Refining a minibinder against a fucolectin-1-like protein

The target is a fucolectin-1-like protein from Neobatrachia frogs, possibly a single domain of it: MLTYIDNLREEMSRLKTGASNLTVQLERNKQDTSENVALNGVASQSSIFTRASTANKAIDGNLDPEFSSGSCAHTDDDVSPWWRVDLLQPYKISRVIITNRGDCCWDRLAGASILIGNSPENNGNNNPRCAVISSIQNRGTLYFQCNNMVGQYVNIVIGGKQQHLSLCEVQVFGVPAMG

The starting design is a 74-residue minibinder: NSSDPDGMTDEQQKAFIKKFYEKVEKDLKEYKKTGKNKEQAFIVLVNFLEYLKKTNLDKKEKDRIADKLFKILQ

This is the structural model for those sequences.
């Protein structure tokens, strides 16, 4: 009688542990299947350098880092230039990936802020900061963990100086915040 | 020099213009030869011509460079 009850307790414990492990794995898999939500967004920026360098070039899925190819968003020499994507709804944003300009001038992105939030005020440039782009390692593809910050707007801003902002792609990975 | 379109030194700008020109020339010649990739070749051409307008090269030099590229399409 006691041995039978002990066996049932062990079996129930194994089932609870198995169910818990499956729940963790399902949650992990949901996070692993998040998509680049910027592709469906609406981009804008402070100015346009050439007709081929509009804001939408940074969210068109073309990762070519050559400005000459017409694959990059690029501003004029603005004071505090900015670029923004409106994701059209709030997301819990886990990662932002930036393909910097690779044919020159990658250091101009040094010290830029990545901002994530829900406020449209000041073109989204008042939202909380996810990260600051390194002044040491800013060439090529840049990876940022944004810790599930919630935002409809993702901005990149070179604050407090006159500079060009160039971005060949901005990828934003997240899941809908409303759900 | 606020007139420098990309914040380059004169030497860097000359080298970049040459490299950019060579890309446009290559893309136009490949389009002319094959009939393929017209849209991309013209995007690169327009991007170059607008970049060239922003450079400190004089108008005569800009016109000469543009004329060489347009001759490829003739």
């Amino acid at each position: 009688m006691l041995t039978y009850i002990d066996n049932l307790r062990e079996e129930m414990s194994r089932l609870k542990t198995g169910a818990s492990n499956l729940t963790v794995q399902l949650e992990r898999n949901k996070q692993d299947t998040s998509e680049n939500v910027a592709l469906n967004g609406v981009a804008s920026q402070s100015s346009i350098f050439t007709r081929a360098s509009t804001a939408n070039k940074a969210i068109d899925g073309n990762l070519d880092p050559e400005f000459s190819s017409g694959s990059c968003a690029h501003t004029d020499d603005d004071v505090s230039p900015w670029w923004r994507v409106d994701l059209l709804q709030p997301y819990k944003i886990s990662r932002v990936i930036i393909t910097n300009r690779g044919d020159c001038c990658w250091d101009r992105l040094a010290g830029a802020s990545i901002l994530i939030g829900n406020s449209p005020e000041n073109n989204g440039n008042n939202n909380p900061r996810c990260a600051v782009i390194s002044s040491i390692q800013n060439r090529g593809t840049l990876y940022f963990q944004c810790n599930n910050m919630v935002g409809q707007y993702v901005n990149i801003v070179i604050g407090g100086k006159q500079q060009h902002l160039s971005l060949c792609e901005v990828q934003v990975f997240g899941v809908p915040a409303m759900g | 020099n606020s007139s420098d379109p990309d914040g380059m030194t004169d030497e860097q700008q000359k080298a970049f213009i040459k490299k950019f020109y060579e890309k446009v020339e290559k893309d136009l010649k490949e389009y002319k030869k094959t009939g393929k990739n017209k849209e991309q070749a013209f995007i690169v051409l327009v991007n170059f011509l607008e970049y060239l307008k922003k450079t400190n090269l004089d108008k005569k030099e800009k016109d000469r460079i543009a004329d060489k590229l347009f001759k490829i399409l003739q």

The site on the target includes a loop running from Phe49 to Ala52, a helical stretch from Phe67 to Ser69, and nearby His74, Asp76, Arg101, Asp103, Cys104, Arg108 and His164. The binder meets it with an N-terminal loop and two helices. All structures and binding effects described here are computed, and none has been tested experimentally. Each design is built on the current lead, initially the starting design, and compared with it.

Design 1. F16M and I43F are made together. The binder's Phe16, in helix 1, rests against target Asp103, while its Ile43, in helix 2, grazes target Ala52, Ser69 and Gly70. If these changes are made, the binder is predicted to bind much worse. No reliable bound arrangement emerges, and the pair is dropped. Methionine may be a poor substitute for a flat ring, or the new phenylalanine may crowd the small residues opposite.

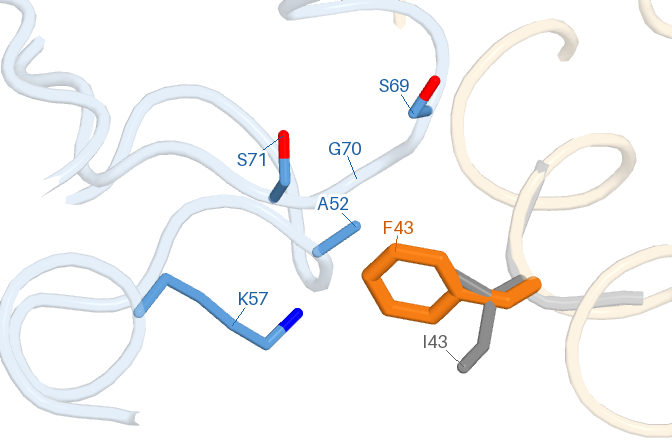
I43F, overlaid on the lead's pose near target Ala52, Ser69 and Gly70, with the old side chain gray, the new one orange and target residues blue. Dashes in these pictures mark polar contacts in a single prediction; the description keeps to bonds found in a majority of the models.

Design 2. The changes are D6E and E50Q. Binder Asp6, in the N-terminal loop, forms salt bridges with target Arg101 and Arg108 and hydrogen-bonds to His74. Binder Glu50, in helix 2, forms a salt bridge with target Arg51. Predicted affinity for the target falls sharply. The complex cannot be modeled with confidence, so neither change stays. One lengthens an acid and the other neutralizes one, and either could disturb the pairing with arginine.

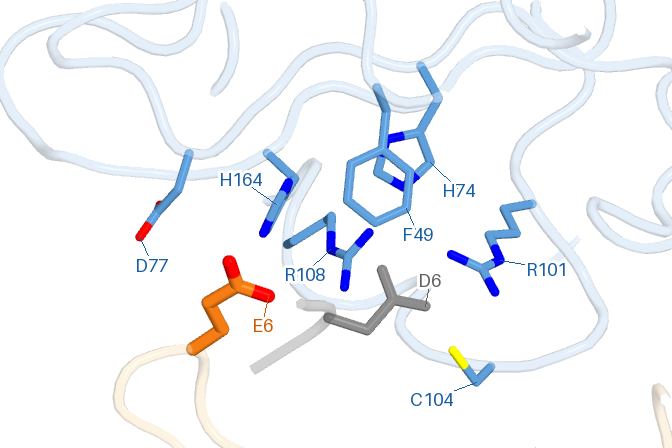
D6E, overlaid on the lead's pose near target His74, Arg101 and Arg108.

Design 3. K23L changes a helix 1 lysine that lies against target Ser68 and Ser69. The model indicates severely impaired binding. It finds no dependable placement, and Lys23 stays. A branched, oily leucine probably suits this polar surface less well than a flexible chain with a charged tip.

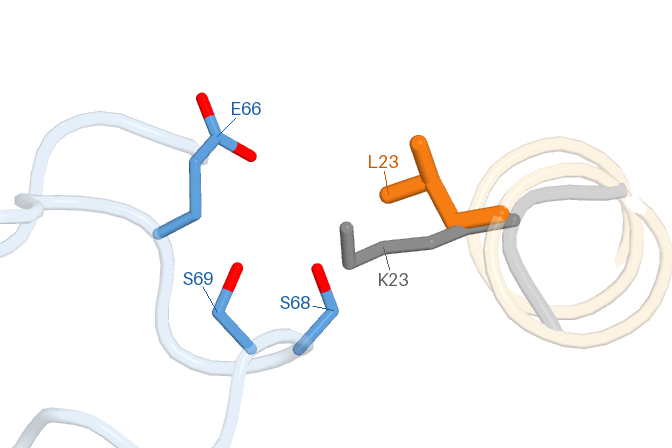
K23L, overlaid on the lead's pose near target Glu66, Ser68 and Ser69.

Design 4. D6S replaces the binder's aspartate between target Arg101 and Arg108, and F20S replaces a helix 1 ring that rests on target Ser68. With these changes, the binder is expected to grip the target far less well. Its position becomes uncertain, and both are discarded. Losing the charge or losing the ring's bulk could each be responsible.

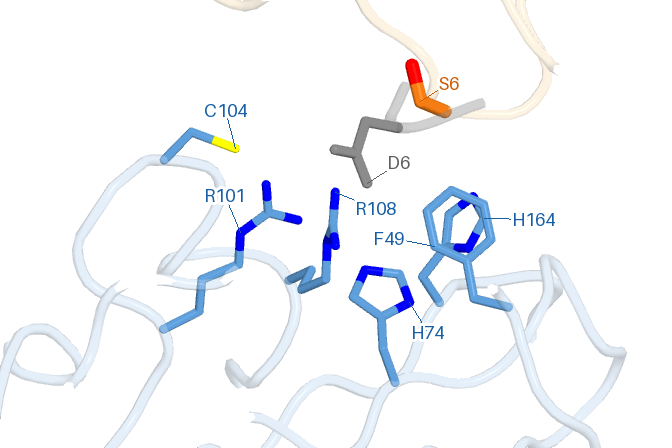
D6S, overlaid on the lead's pose near target His74, Arg101 and Arg108.

Design 5. N47M alters the middle of helix 2. Here Asn47 hydrogen-bonds to target Thr50 and the backbone of Phe67 and Ser68, and also contacts Ala52. This design is flagged as probably much looser than the current lead. No convincing complex forms in the model, and Asn47 is retained. An amide can both donate and accept hydrogen bonds, so methionine likely leaves these target groups without a good partner.

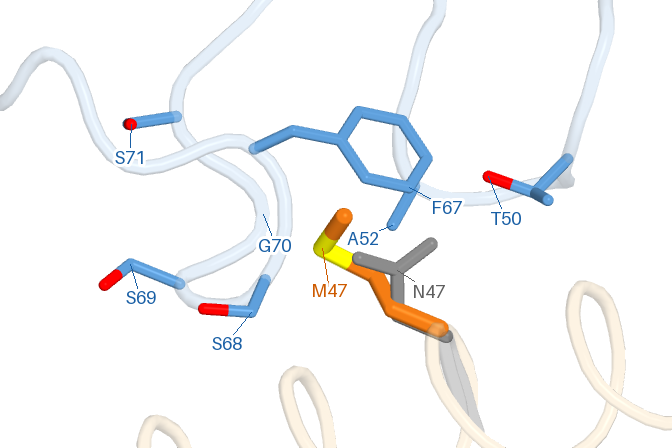
N47M, overlaid on the lead's pose near target Thr50, Ala52, Phe67 and Ser68.

Design 6. I43T and Y51F both fall in helix 2, where Ile43 skims target Ala52, Ser69 and Gly70, and Tyr51 leans on target Phe49. What this pair does to predicted binding is improve it, and the design becomes the current lead. Thr43 keeps those light contacts and also brushes target Lys57, while Phe51 still meets Phe49. Elsewhere, binder Phe20 gains contact with target Phe67, and binder Pro5 loses contact with Phe49. Threonine may suit its partly polar surroundings, and the tyrosine hydroxyl appears dispensable, but neither change can be credited alone.

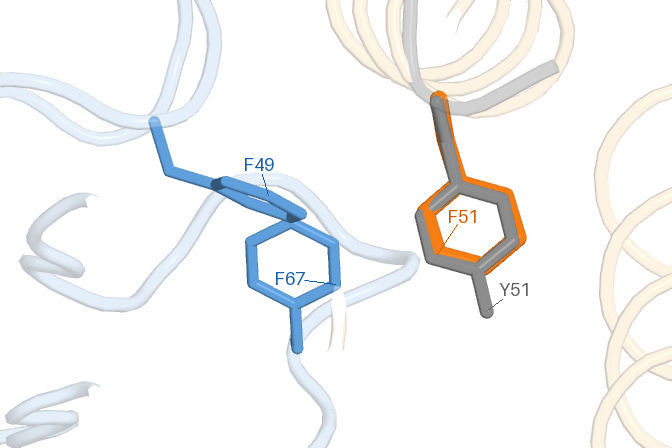
Y51F beside target Phe49 and Phe67.

Design 7. K54M changes a helix 2 lysine that lies along target Phe49 and forms a salt bridge with Asp76. If this change is made, the binder is expected to bind far worse. The modeled binding mode is unreliable, and Lys54 stays. Methionine resembles the lysine's hydrocarbon stem but lacks its charge, which suggests that pairing with Asp76 matters.

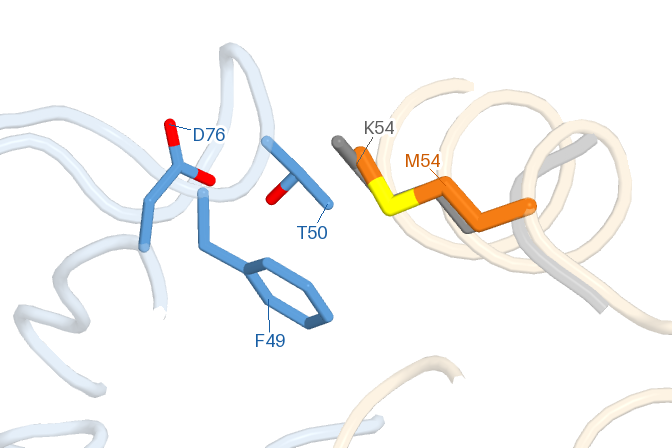
K54M near target Phe49, Thr50 and Asp76.

Design 8. F20L and K23A shrink neighboring side chains on helix 1. Phe20 covers target Phe67 and Ser68, and Lys23 meets Ser68 and Ser69. Computed affinity drops steeply. The binder has no well-defined placement, and the lead is unchanged. The smaller residues may leave this stretch poorly covered, though their separate effects are unknown.

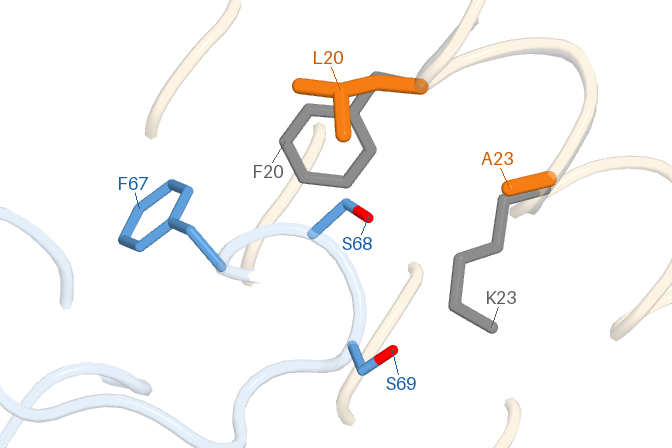
F20L and K23A, overlaid on the lead's pose near target Phe67, Ser68 and Ser69.

Design 9. G7S adds a side chain to the binder's N-terminal loop, where Gly7 only just reaches target His164. The prediction is greatly impaired binding. No trustworthy complex results, and glycine is kept. So faint a contact does not explain the loss. Glycine may allow a backbone shape that positions Asp6, or there may be no room for serine.

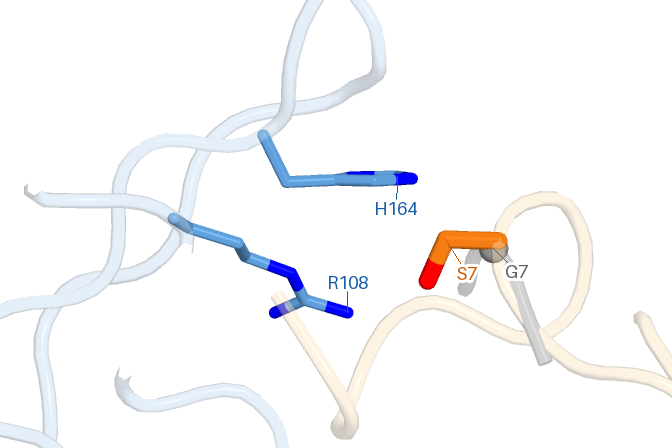
G7S, overlaid on the lead's pose near target Arg108 and His164.

Design 10. Q40L replaces a helix 2 glutamine that hydrogen-bonds to the backbone of target Ser69. With Q40L, the binder is predicted to grip the target less well. Leu40 merely brushes Ser69 and is not adopted. The missing hydrogen bond is the likely cost, since leucine has no polar group to offer.

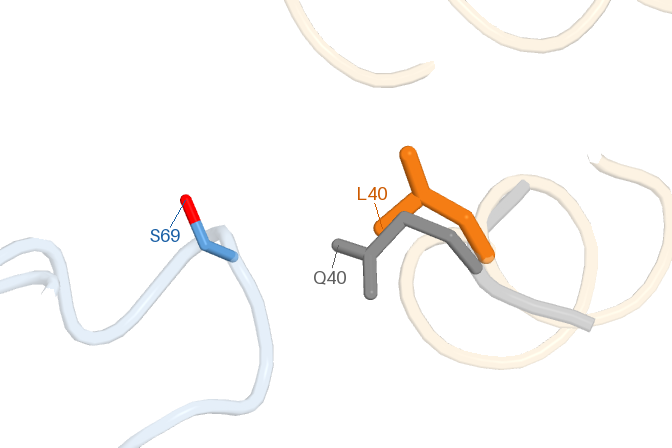
Q40L beside target Ser69.

Design 11. D6Q is made alone. In the current lead, Asp6 touches target Phe49, pairs with Arg101 and Arg108, and hydrogen-bonds to His74. This design is flagged as probably far looser than the lead. The model cannot settle on a bound position, so Asp6 stays. Glutamine is both longer and neutral, and this positively charged spot seems to call for a short acid.

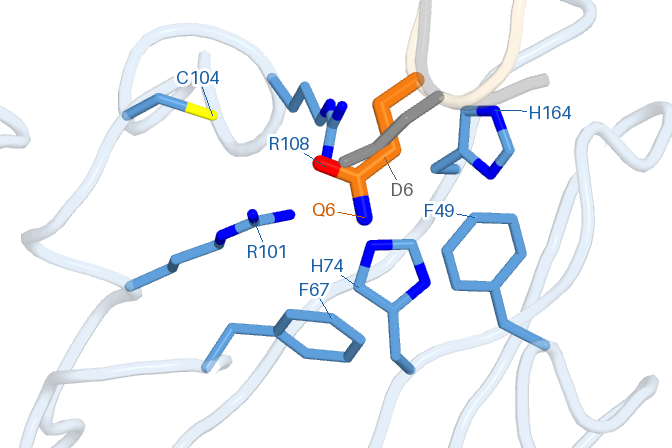
D6Q, overlaid on the lead's pose near target Phe49, His74, Arg101 and Arg108.

Design 12. E50D shortens a helix 2 acid by one carbon. Glu50 lies against target Thr50 and Arg51, with a hydrogen bond to the arginine's backbone and a salt bridge to its side chain. What this change does to computed binding is improve it greatly, giving a new lead. Asp50 makes the same contacts, so these alone do not explain the gain. Perhaps the shorter chain holds the charge in place with less strain or less lost flexibility.

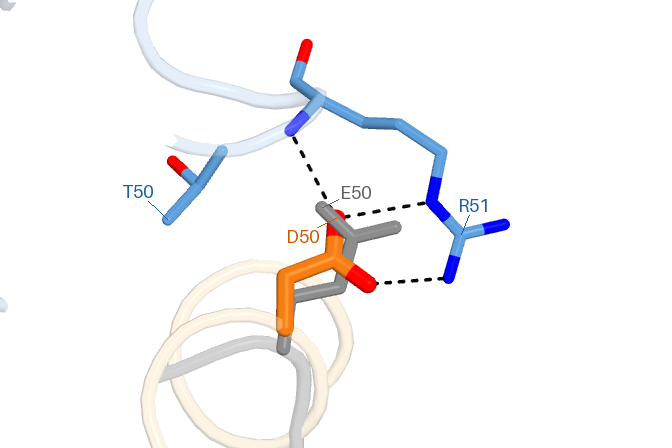
E50D beside target Thr50 and Arg51.

Design 13. The changes are V46I and T55S. Binder Val46, in helix 2, rests against target Arg51, while binder Thr55, in the following loop, has no lasting target contact. If both are made, the binder is predicted to bind better, and both are carried forward. Ile46 still meets Arg51, Ser55 stays clear of the target, and binder Asn47 regains a hydrogen bond to the Ser68 backbone that the starting design had. Isoleucine may cover more of the arginine's stem, although an indirect effect of Ser55 is also possible.

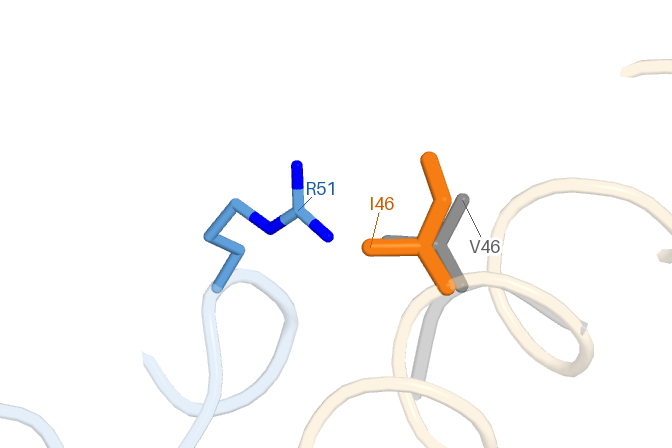
V46I beside target Arg51.

Design 14. I46V restores valine where Ile46 meets target Arg51, and F51M replaces the binder's ring against target Phe49. Predicted affinity worsens greatly, and the lead stands. Val46 still contacts Arg51, but Met51 leaves Phe49 and only grazes Thr50. Binder Lys54 picks up a hydrogen bond to the Phe49 backbone. The lost aromatic contact is a plausible cause, since earlier leads tolerated valine, but the two changes are not separated.

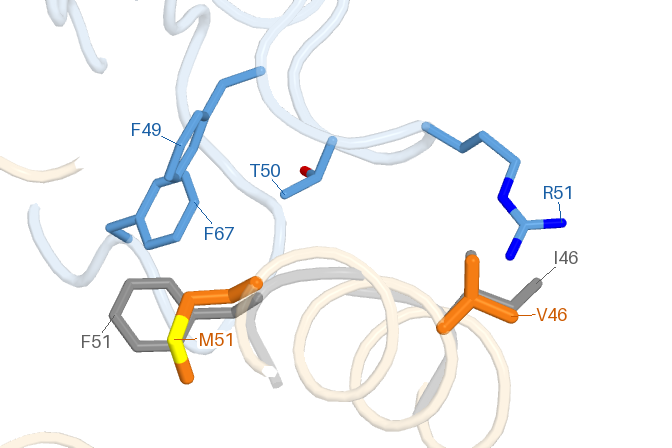
F51M and I46V near target Phe49, Thr50, Arg51 and Phe67.

Design 15. D6N neutralizes the binder's acid facing target Arg101 and Arg108, and K23S shortens its lysine over target Ser68 and Ser69. The model indicates heavily impaired binding. It yields no credible complex, and both changes are rejected. Asparagine keeps the aspartate's shape but cannot form salt bridges, and serine lacks the lysine's reach and charge. Either could account for the loss.

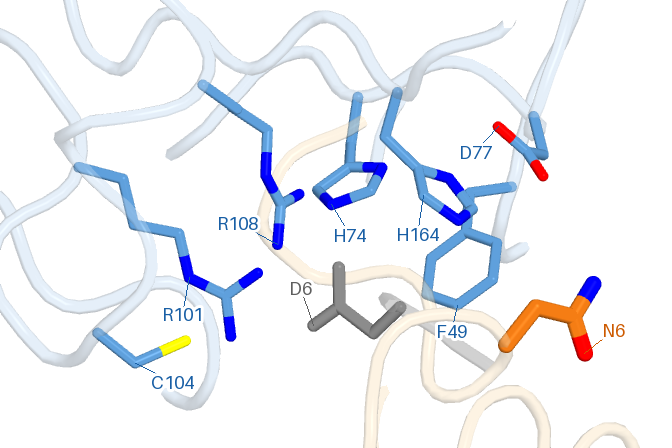
D6N, overlaid on the lead's pose near target His74, Arg101 and Arg108.

The best design overall is Design 13, which carries I43T, V46I, E50D, Y51F and T55S. It has a confidently modeled interface and is predicted to bind far better than the starting design. Its sequence is: NSSDPDGMTDEQQKAFIKKFYEKVEKDLKEYKKTGKNKEQAFTVLINFLDFLKKSNLDKKEKDRIADKLFKILQ

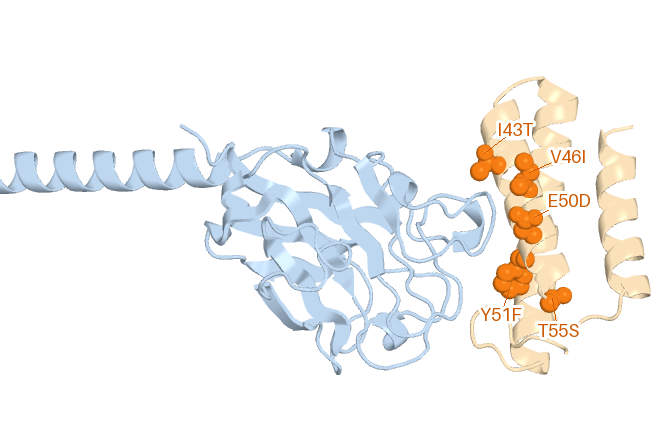
The final complex, with the target pale blue, the binder pale orange and the side chains that differ from the start shown as orange spheres.

For this target, the predictions favor a binder with well-placed charges: Asp6 facing target Arg101 and Arg108, Asp50 facing Arg51, and Lys54 facing Asp76. They favor amides at binder positions 40 and 47 to hydrogen-bond with the backbone of target residues 67 to 69, along with Lys23 over the serines and glycine at position 7. With less certainty, because these were only changed in pairs, they favor aromatic rings at binder positions 16, 20 and 51, threonine at 43 and isoleucine at 46. They argue against lengthening or neutralizing the acids, removing the rings, and putting hydrophobic side chains in place of the polar ones at 23, 40, 47 and 54.